Biochemist: The target is molybdopterin-guanine dinucleotide biosynthesis protein B from Desulfurella, possibly just one domain of it. What is the site like?

Structural biologist: It is mostly loops, with a few helix and strand residues, and mixes polar and hydrophobic side chains. The structures and changes in binding we discuss are all predicted, not measured.

Biochemist: The target sequence is: MIFGGFKMSYVLGVIGHSNAGKTTLIEHIIAELKKENKLIGAIKHDVHDFEIDHKGKDTYRLKSAGASCVAISSQNKWALIQDVDKEKALKEILSFFDYCDYVFVEGYKLEDIPKIEVYRSEFSYTPLVQSGIENVILVVTDEPQRHFGVPTRHIDDYKGIVEFIKHHEHVSKMKK

The binder is a nanobody, starting as: EVQLVESGGGLVQAGGSLRLSCVASGIPIGNSLHAWYRQPPGNERDWVATIEGHQTAYADSVKGRFTVSRDNAKNTLYLQMNSLEPEDTATYYCWDDDFNIWGQGTLVTVSS

Structure prediction before any mutation:
Amino acid sequence: MIFGGFKMSYVLGVIGHSNAGKTTLIEHIIAELKKENKLIGAIKHDVHDFEIDHKGKDTYRLKSAGASCVAISSQNKWALIQDVDKEKALKEILSFFDYCDYVFVEGYKLEDIPKIEVYRSEFSYTPLVQSGIENVILVVTDEPQRHFGVPTRHIDDYKGIVEFIKHHEHVSKMKK
Amino acid sequence: EVQLVESGGGLVQAGGSLRLSCVASGIPIGNSLHAWYRQPPGNERDWVATIEGHQTAYADSVKGRFTVSRDNAKNTLYLQMNSLEPEDTATYYCWDDDFNIWGQGTLVTVSS
């Protein structure tokens, strides 16, 4: 925050093929940043149908009965599950995260945000950085010696990955 | 069990158009990431276009000439190729990210 401006969240995508370990990486990054008392948001893009509620809960029963929108609220948190006619844009979702220092976005491979790609050699997939996915700033991989055209870190080097992220954040903020 | 089958290739004169199809079987294409690649004769496979949900991306060499699209009712991915040039001659493949599968390819030959 500078000269009466508002704090802006640093938004970083995490992409990779299914089962590459995206969620595991995000979990570890969050744990490292929490040691520094950072407020962290997370968003997951699921291109398939999903269920986040549980059978037997009141909200699940109300939704199953035909409610188009259900919410639950308590003293310390709330949640909303809403049917939509059109997928919400990432920008709309991000508006709920303005108070966070960091927002990690799993998926949204074609969104115009900086991204980390998680690549594991055992899946023999073409790296997404080589499949027209732009703005990949780091490949996190079990093969860090392999040339991907961008910087690399080993998938287990969580402190090094967080240091890279913080450095990229700093440089990005200087480039107004 | 999951299979991608390309079709629509053929011989076309420079400046012409073709539409390639990639029909999926075994699962719906849905909104997941799919891509077109091409392999020119004697060369490596090059990326052409990608689609995920409603978003698309294109290689610089095809921007403005090629359009990738999807018809979920027909479980089919399309590549509309306009203003074709001899350099577009290649075998075209579709690729599914979720299952990491390729089709067998369809040959496009663009004559001068």

Both are numbered sequentially, without an antibody scheme. The first variant is L33Y, in CDR1. What does Leu33 touch?

Structural biologist: The starting design has no reliable placement on the target, so its contacts are unknown. With tyrosine, computed binding goes down. The placement stays uncertain, leaving no contacts to explain why.

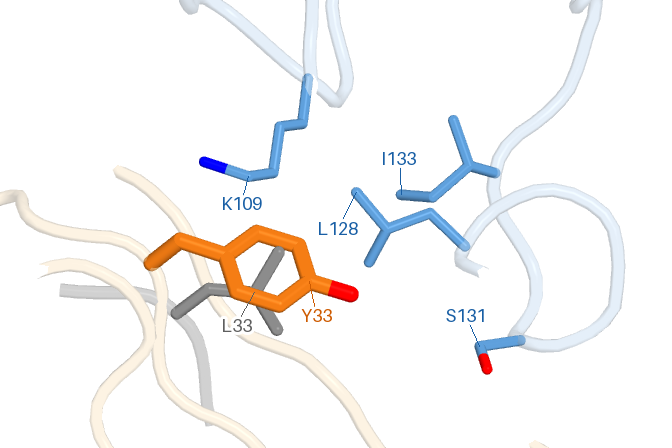
Binder change L33Y near target Lys109, Leu128, Ser131 and Ile133, with the old side chain gray, the new one orange and target residues blue. Throughout, dashed lines are the polar contacts of just the one model drawn; the discussion ignores those that don't recur across predictions.

Biochemist: What about L33Y together with E52Y in CDR2 and D98L in CDR3?

Structural biologist: Against the start, computed binding goes down again. Two acids give way to bulky, uncharged residues, but with no dependable pose I can't single out a cause.

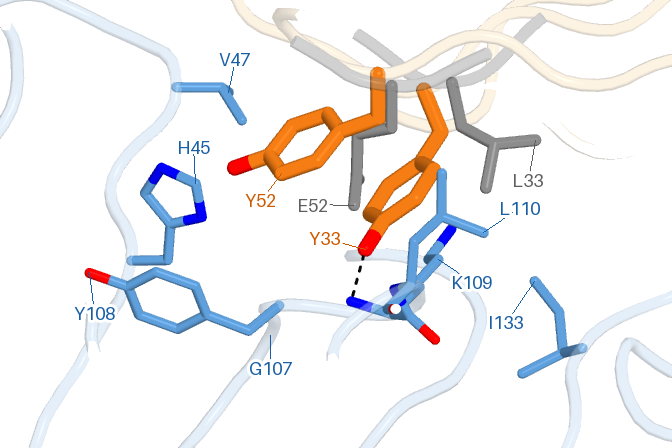
Binder changes E52Y and L33Y near target His45, Val47, Tyr108, Lys109 and Leu110.

Biochemist: And S32G in CDR1 with D98N?

Structural biologist: That pair also lowers computed binding. Glycine allows more backbone freedom and asparagine removes a charge, but this variant has no settled position from which to judge either.

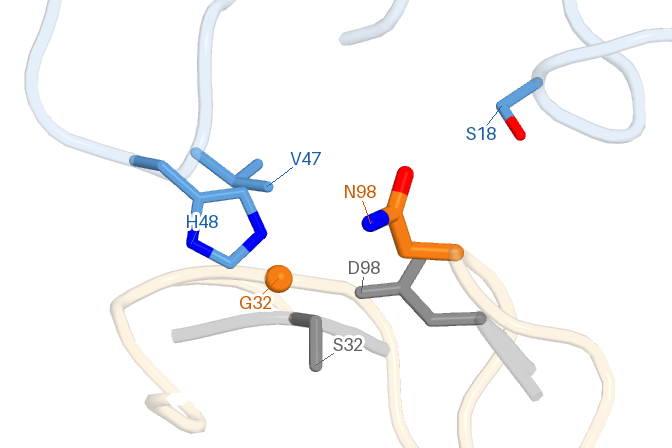
Binder changes D98N and S32G near target Ser18, Val47 and His48.

Biochemist: Next come N31M, T50Q and F99G, one in each CDR.

Structural biologist: Down goes computed binding, for reasons the still uncertain pose can't reveal. The start remains the running best.

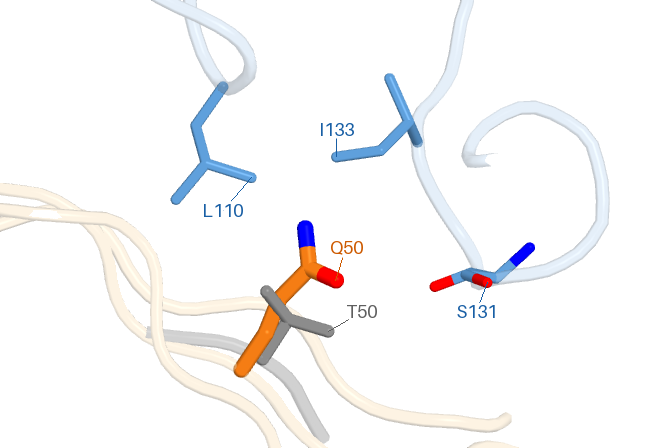
Binder change T50Q near target Leu110, Ser131 and Ile133.

Biochemist: How does S32N with T50F fare?

Structural biologist: Computed binding goes up, and this becomes the running best. There is now a credible pose, with Asn32 against target Val47 and Phe50 lying on target Leu110, Ser131, Gly132 and Ile133. The ring probably anchors CDR2 by covering that largely nonpolar patch, though the two changes aren't tested separately.

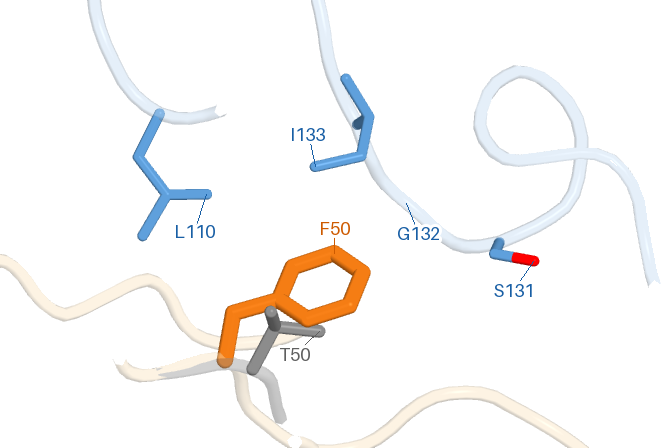
Binder change T50F with target Leu110, Ser131, Gly132 and Ile133.

Biochemist: On that background, D97Y in CDR3. What is Asp97 doing?

Structural biologist: It forms a salt bridge with target Lys109. Replacing it sends computed binding sharply up, and Tyr97 is carried forward. It nestles against target Gly16, His17, Lys109 and Leu128 and hydrogen-bonds to the His17 backbone. Burying a ring while satisfying a polar group is probably worth more here than an ion pair competing with water.

The rest of the interface adjusts too. Binder Asn31 gains a hydrogen bond to the target's Val47 backbone, framework Tyr37 one to its Ser131 backbone, and the backbone of Asp98 one to its His17. Binder Asn32 leaves Val47, while Tyr37 and Trp47 lose their packing against Ser131.

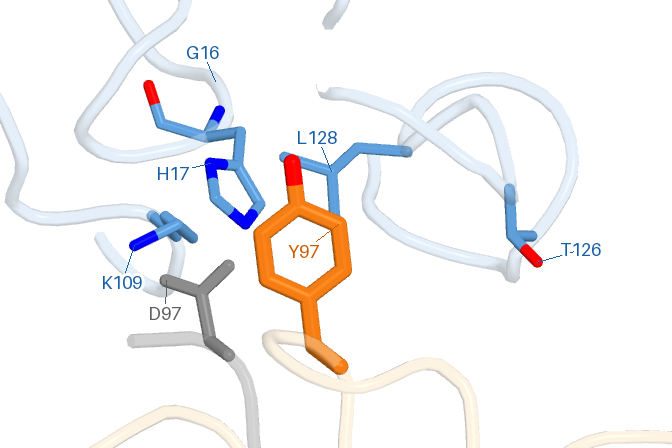
Binder change D97Y with target Gly16, His17, Lys109, Thr126 and Leu128.

Biochemist: Then L33V with N100I, in CDR1 and CDR3?

Structural biologist: Leu33 rests against target Lys109, while Asn100 contacts target Tyr125 and hydrogen-bonds to Thr126. Computed binding goes down steeply, and the pose becomes unreliable. Isoleucine has no side-chain group for that hydrogen bond, and valine has less reach than leucine. Either could matter.

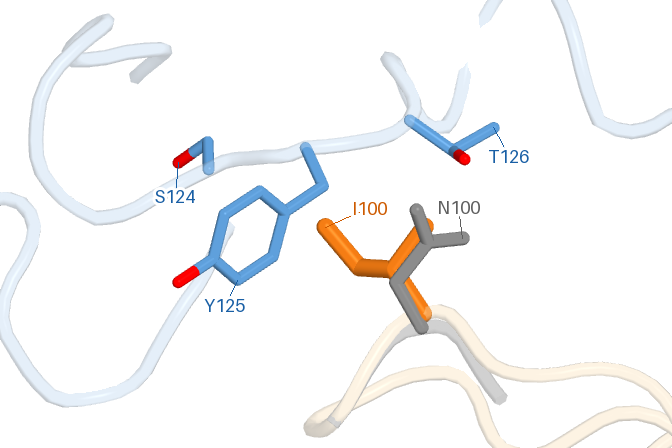
Binder change N100I near target Ser124, Tyr125 and Thr126, with the variant overlaid on the earlier pose.

Biochemist: What happens with Y97A and D98R?

Structural biologist: Tyr97 holds its place among target Gly16, His17, Lys109 and Leu128, and the Asp98 backbone bonds to His17. The pair brings a large fall in computed binding. Neither new residue keeps a steady hold on the target, and binder Glu52 loses its packing against Lys109. Removing the ring likely empties the space it filled, although the charge reversal next door may contribute.

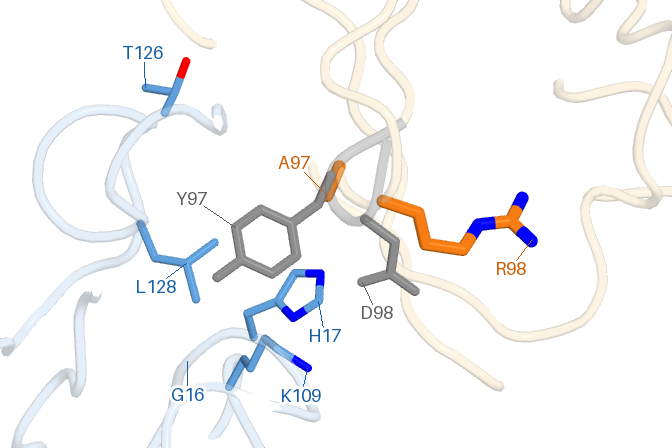
Binder changes Y97A and D98R with target Gly16, His17, Lys109, Thr126 and Leu128.

Biochemist: Now L33V, F50V and G53T together.

Structural biologist: Leu33 meets target Lys109, Phe50 covers Leu110, Gly132 and Ile133, and Gly53 just grazes Val47. Computed binding drops a long way. Val33 still reaches Lys109, but Val50 only brushes Leu110, Ser131 and Gly132, and Thr53 skims His45, Val47 and Glu87. Binder Tyr37 and Trp47 rearrange their bonds around target Ser131, and Tyr97 comes away from Lys109. I suspect valine is too small to cover the patch under position 50, but that change isn't isolated.

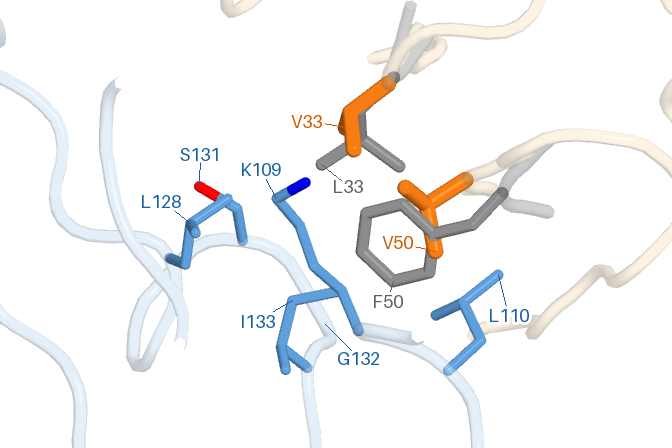
Binder changes F50V and L33V with target Lys109, Leu110, Ser131, Gly132 and Ile133.

Biochemist: And L33H with G53R, at two of the same positions?

Structural biologist: The starting contacts are the same, Leu33 on target Lys109 and Gly53 at the edge of Val47. Here computed binding goes far down, and no trustworthy pose remains. Histidine may suit the lysine's hydrocarbon stem less well than leucine, or arginine may be too bulky for a glycine position.

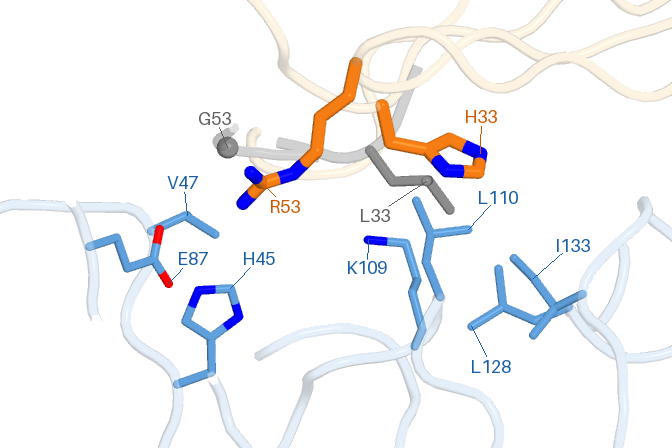
Binder changes L33H and G53R near target His45, Val47, Glu87, Lys109 and Leu110.

Biochemist: What about E52W and H54K, both in CDR2?

Structural biologist: Glu52 lies against target Val47 and Lys109, with a salt bridge to the lysine and a hydrogen bond to its backbone. His54 makes only a glancing contact with target Glu87. The result is a heavy loss of computed binding, with no clear placement. Tryptophan is bulky and can't form the salt bridge, which seems the likelier cause, though Lys54 can't be excluded.

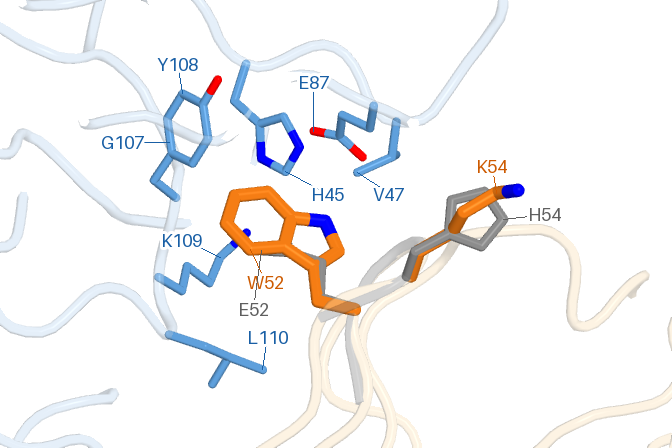
Binder changes E52W and H54K near target Val47, Glu87 and Lys109, with the variant overlaid on the earlier pose.

Biochemist: Next are I29L in CDR1, with D98E and N100D in CDR3.

Structural biologist: Ile29 has no lasting target contact. Asp98 bonds to target His17 through its backbone, and Asn100 touches Tyr125 and bonds to Thr126. Computed binding goes up, so all three changes enter the running best.

Leu29 still makes no regular contact. Glu98 keeps the backbone bond and adds hydrogen bonds to target His17 and Ser18, including the Ser18 backbone. Asp100 sits against Tyr125 and Thr126, bonding to both the side chain and backbone of the threonine, and binder Tyr97 now meets Tyr125 as well. Glutamate's extra reach and aspartate's accepting oxygens plausibly explain the gain, but I can't divide the credit.

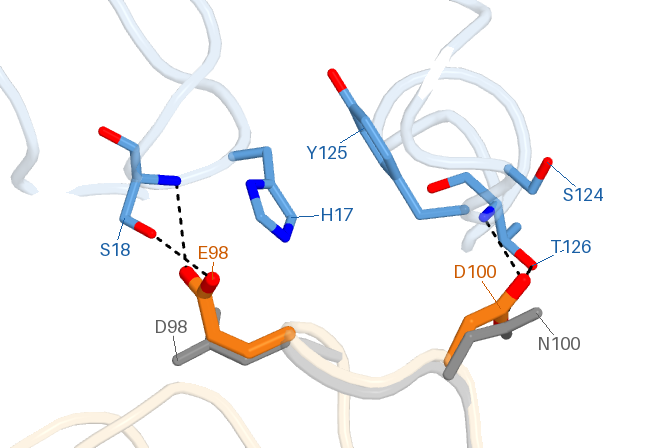
Binder changes N100D and D98E with target His17, Ser18, Ser124, Tyr125 and Thr126.

Biochemist: What does H54S do alone?

Structural biologist: His54 is only in light contact with target Glu87, and with serine, computed binding holds about level. Ser54 does hydrogen-bond to Glu87, but a bond at the rim may simply replace one with water. The running best keeps histidine.

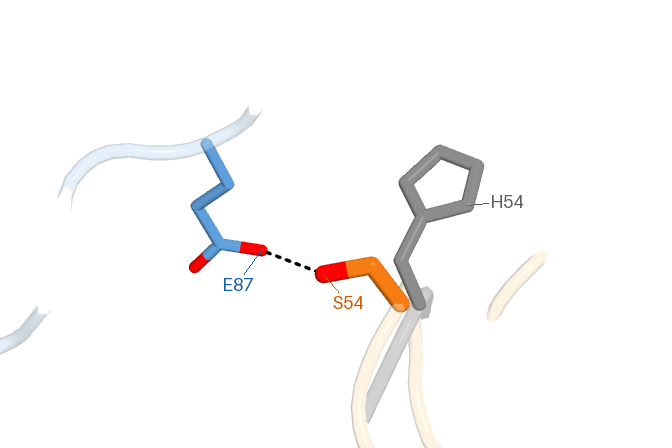
Binder change H54S with target Glu87.

Biochemist: And A57V, also in CDR2?

Structural biologist: Ala57 scarcely reaches target Leu110. The change leaves computed binding essentially where it is. Val57 makes fuller contact with Leu110, and binder Leu33 now touches it too, but perhaps little extra surface is buried, since Phe50 already lies there. Alanine stays.

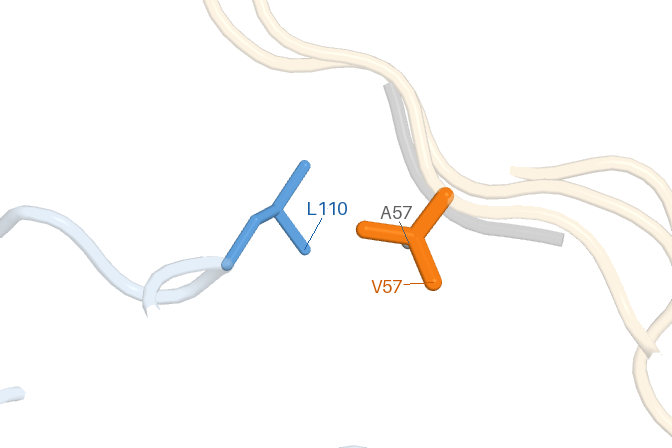
Binder change A57V with target Leu110.

Biochemist: How about F50Y?

Structural biologist: Phe50 sits over target Leu110, Gly132 and Ile133. Adding the hydroxyl takes computed binding down a great deal. Tyr50 keeps those contacts and adds target Ser131, with a hydrogen bond to its backbone, while binder Gln55 gains packing against target Glu111. However, binder Trp95 loses Ser131, Tyr97 loses Tyr125, and Asp100 loses its bond to the Thr126 backbone. Making room for the hydroxyl may shift the nanobody enough to loosen CDR3.

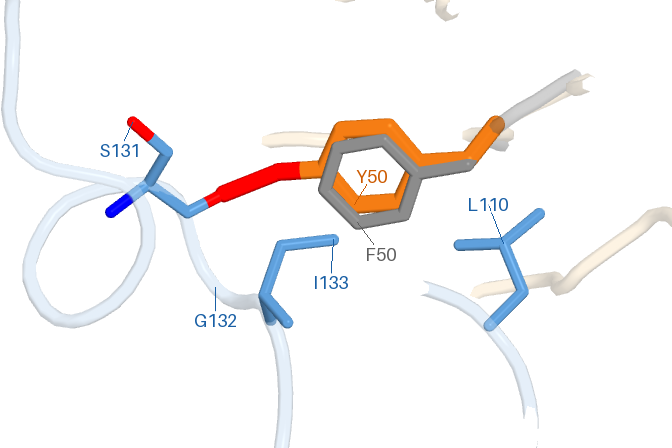
Binder change F50Y with target Leu110, Ser131, Gly132 and Ile133.

Biochemist: Which design is best overall?

Structural biologist: The one carrying I29L, S32N, T50F, D97Y, D98E and N100D. Its computed binding is far above the start's, and its interface is predicted with confidence.

Its sequence is: EVQLVESGGGLVQAGGSLRLSCVASGIPLGNNLHAWYRQPPGNERDWVAFIEGHQTAYADSVKGRFTVSRDNAKNTLYLQMNSLEPEDTATYYCWDYEFDIWGQGTLVTVSS

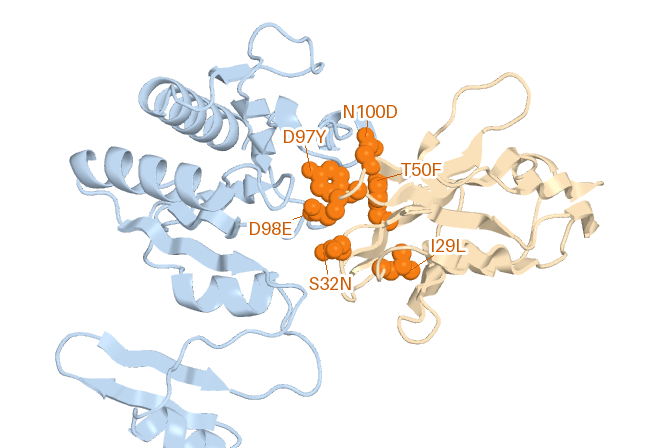
The whole final complex, with the target pale blue, the binder pale orange and side chains that differ from the start as orange spheres.

Biochemist: So what does this target want from a binder?

Structural biologist: The predictions favor two aromatic anchors, phenylalanine at binder position 50 over target Leu110, Gly132 and Ile133, and tyrosine at 97 among Gly16, His17, Lys109, Tyr125 and Leu128. Single changes support both choices.

Around them, on evidence mostly from combined changes, they favor acids placed to meet polar partners: Glu52 at target Lys109, Glu98 at His17 and Ser18, and Asp100 at Thr126. Binder Leu33 against Lys109 and the small Gly53 look worth keeping. Binder Asn31, Tyr37, Trp47, Gln55 and Trp95 complete the modelled interface.

The predictions argue against adding a hydroxyl at 50, and less directly against shrinking either anchor, putting bulk at 52 or 53, or making 100 hydrophobic. Extra contacts at 54 and 57 bring no clear computed gain, and a new hydrogen bond can be a poor trade if contacts elsewhere come loose.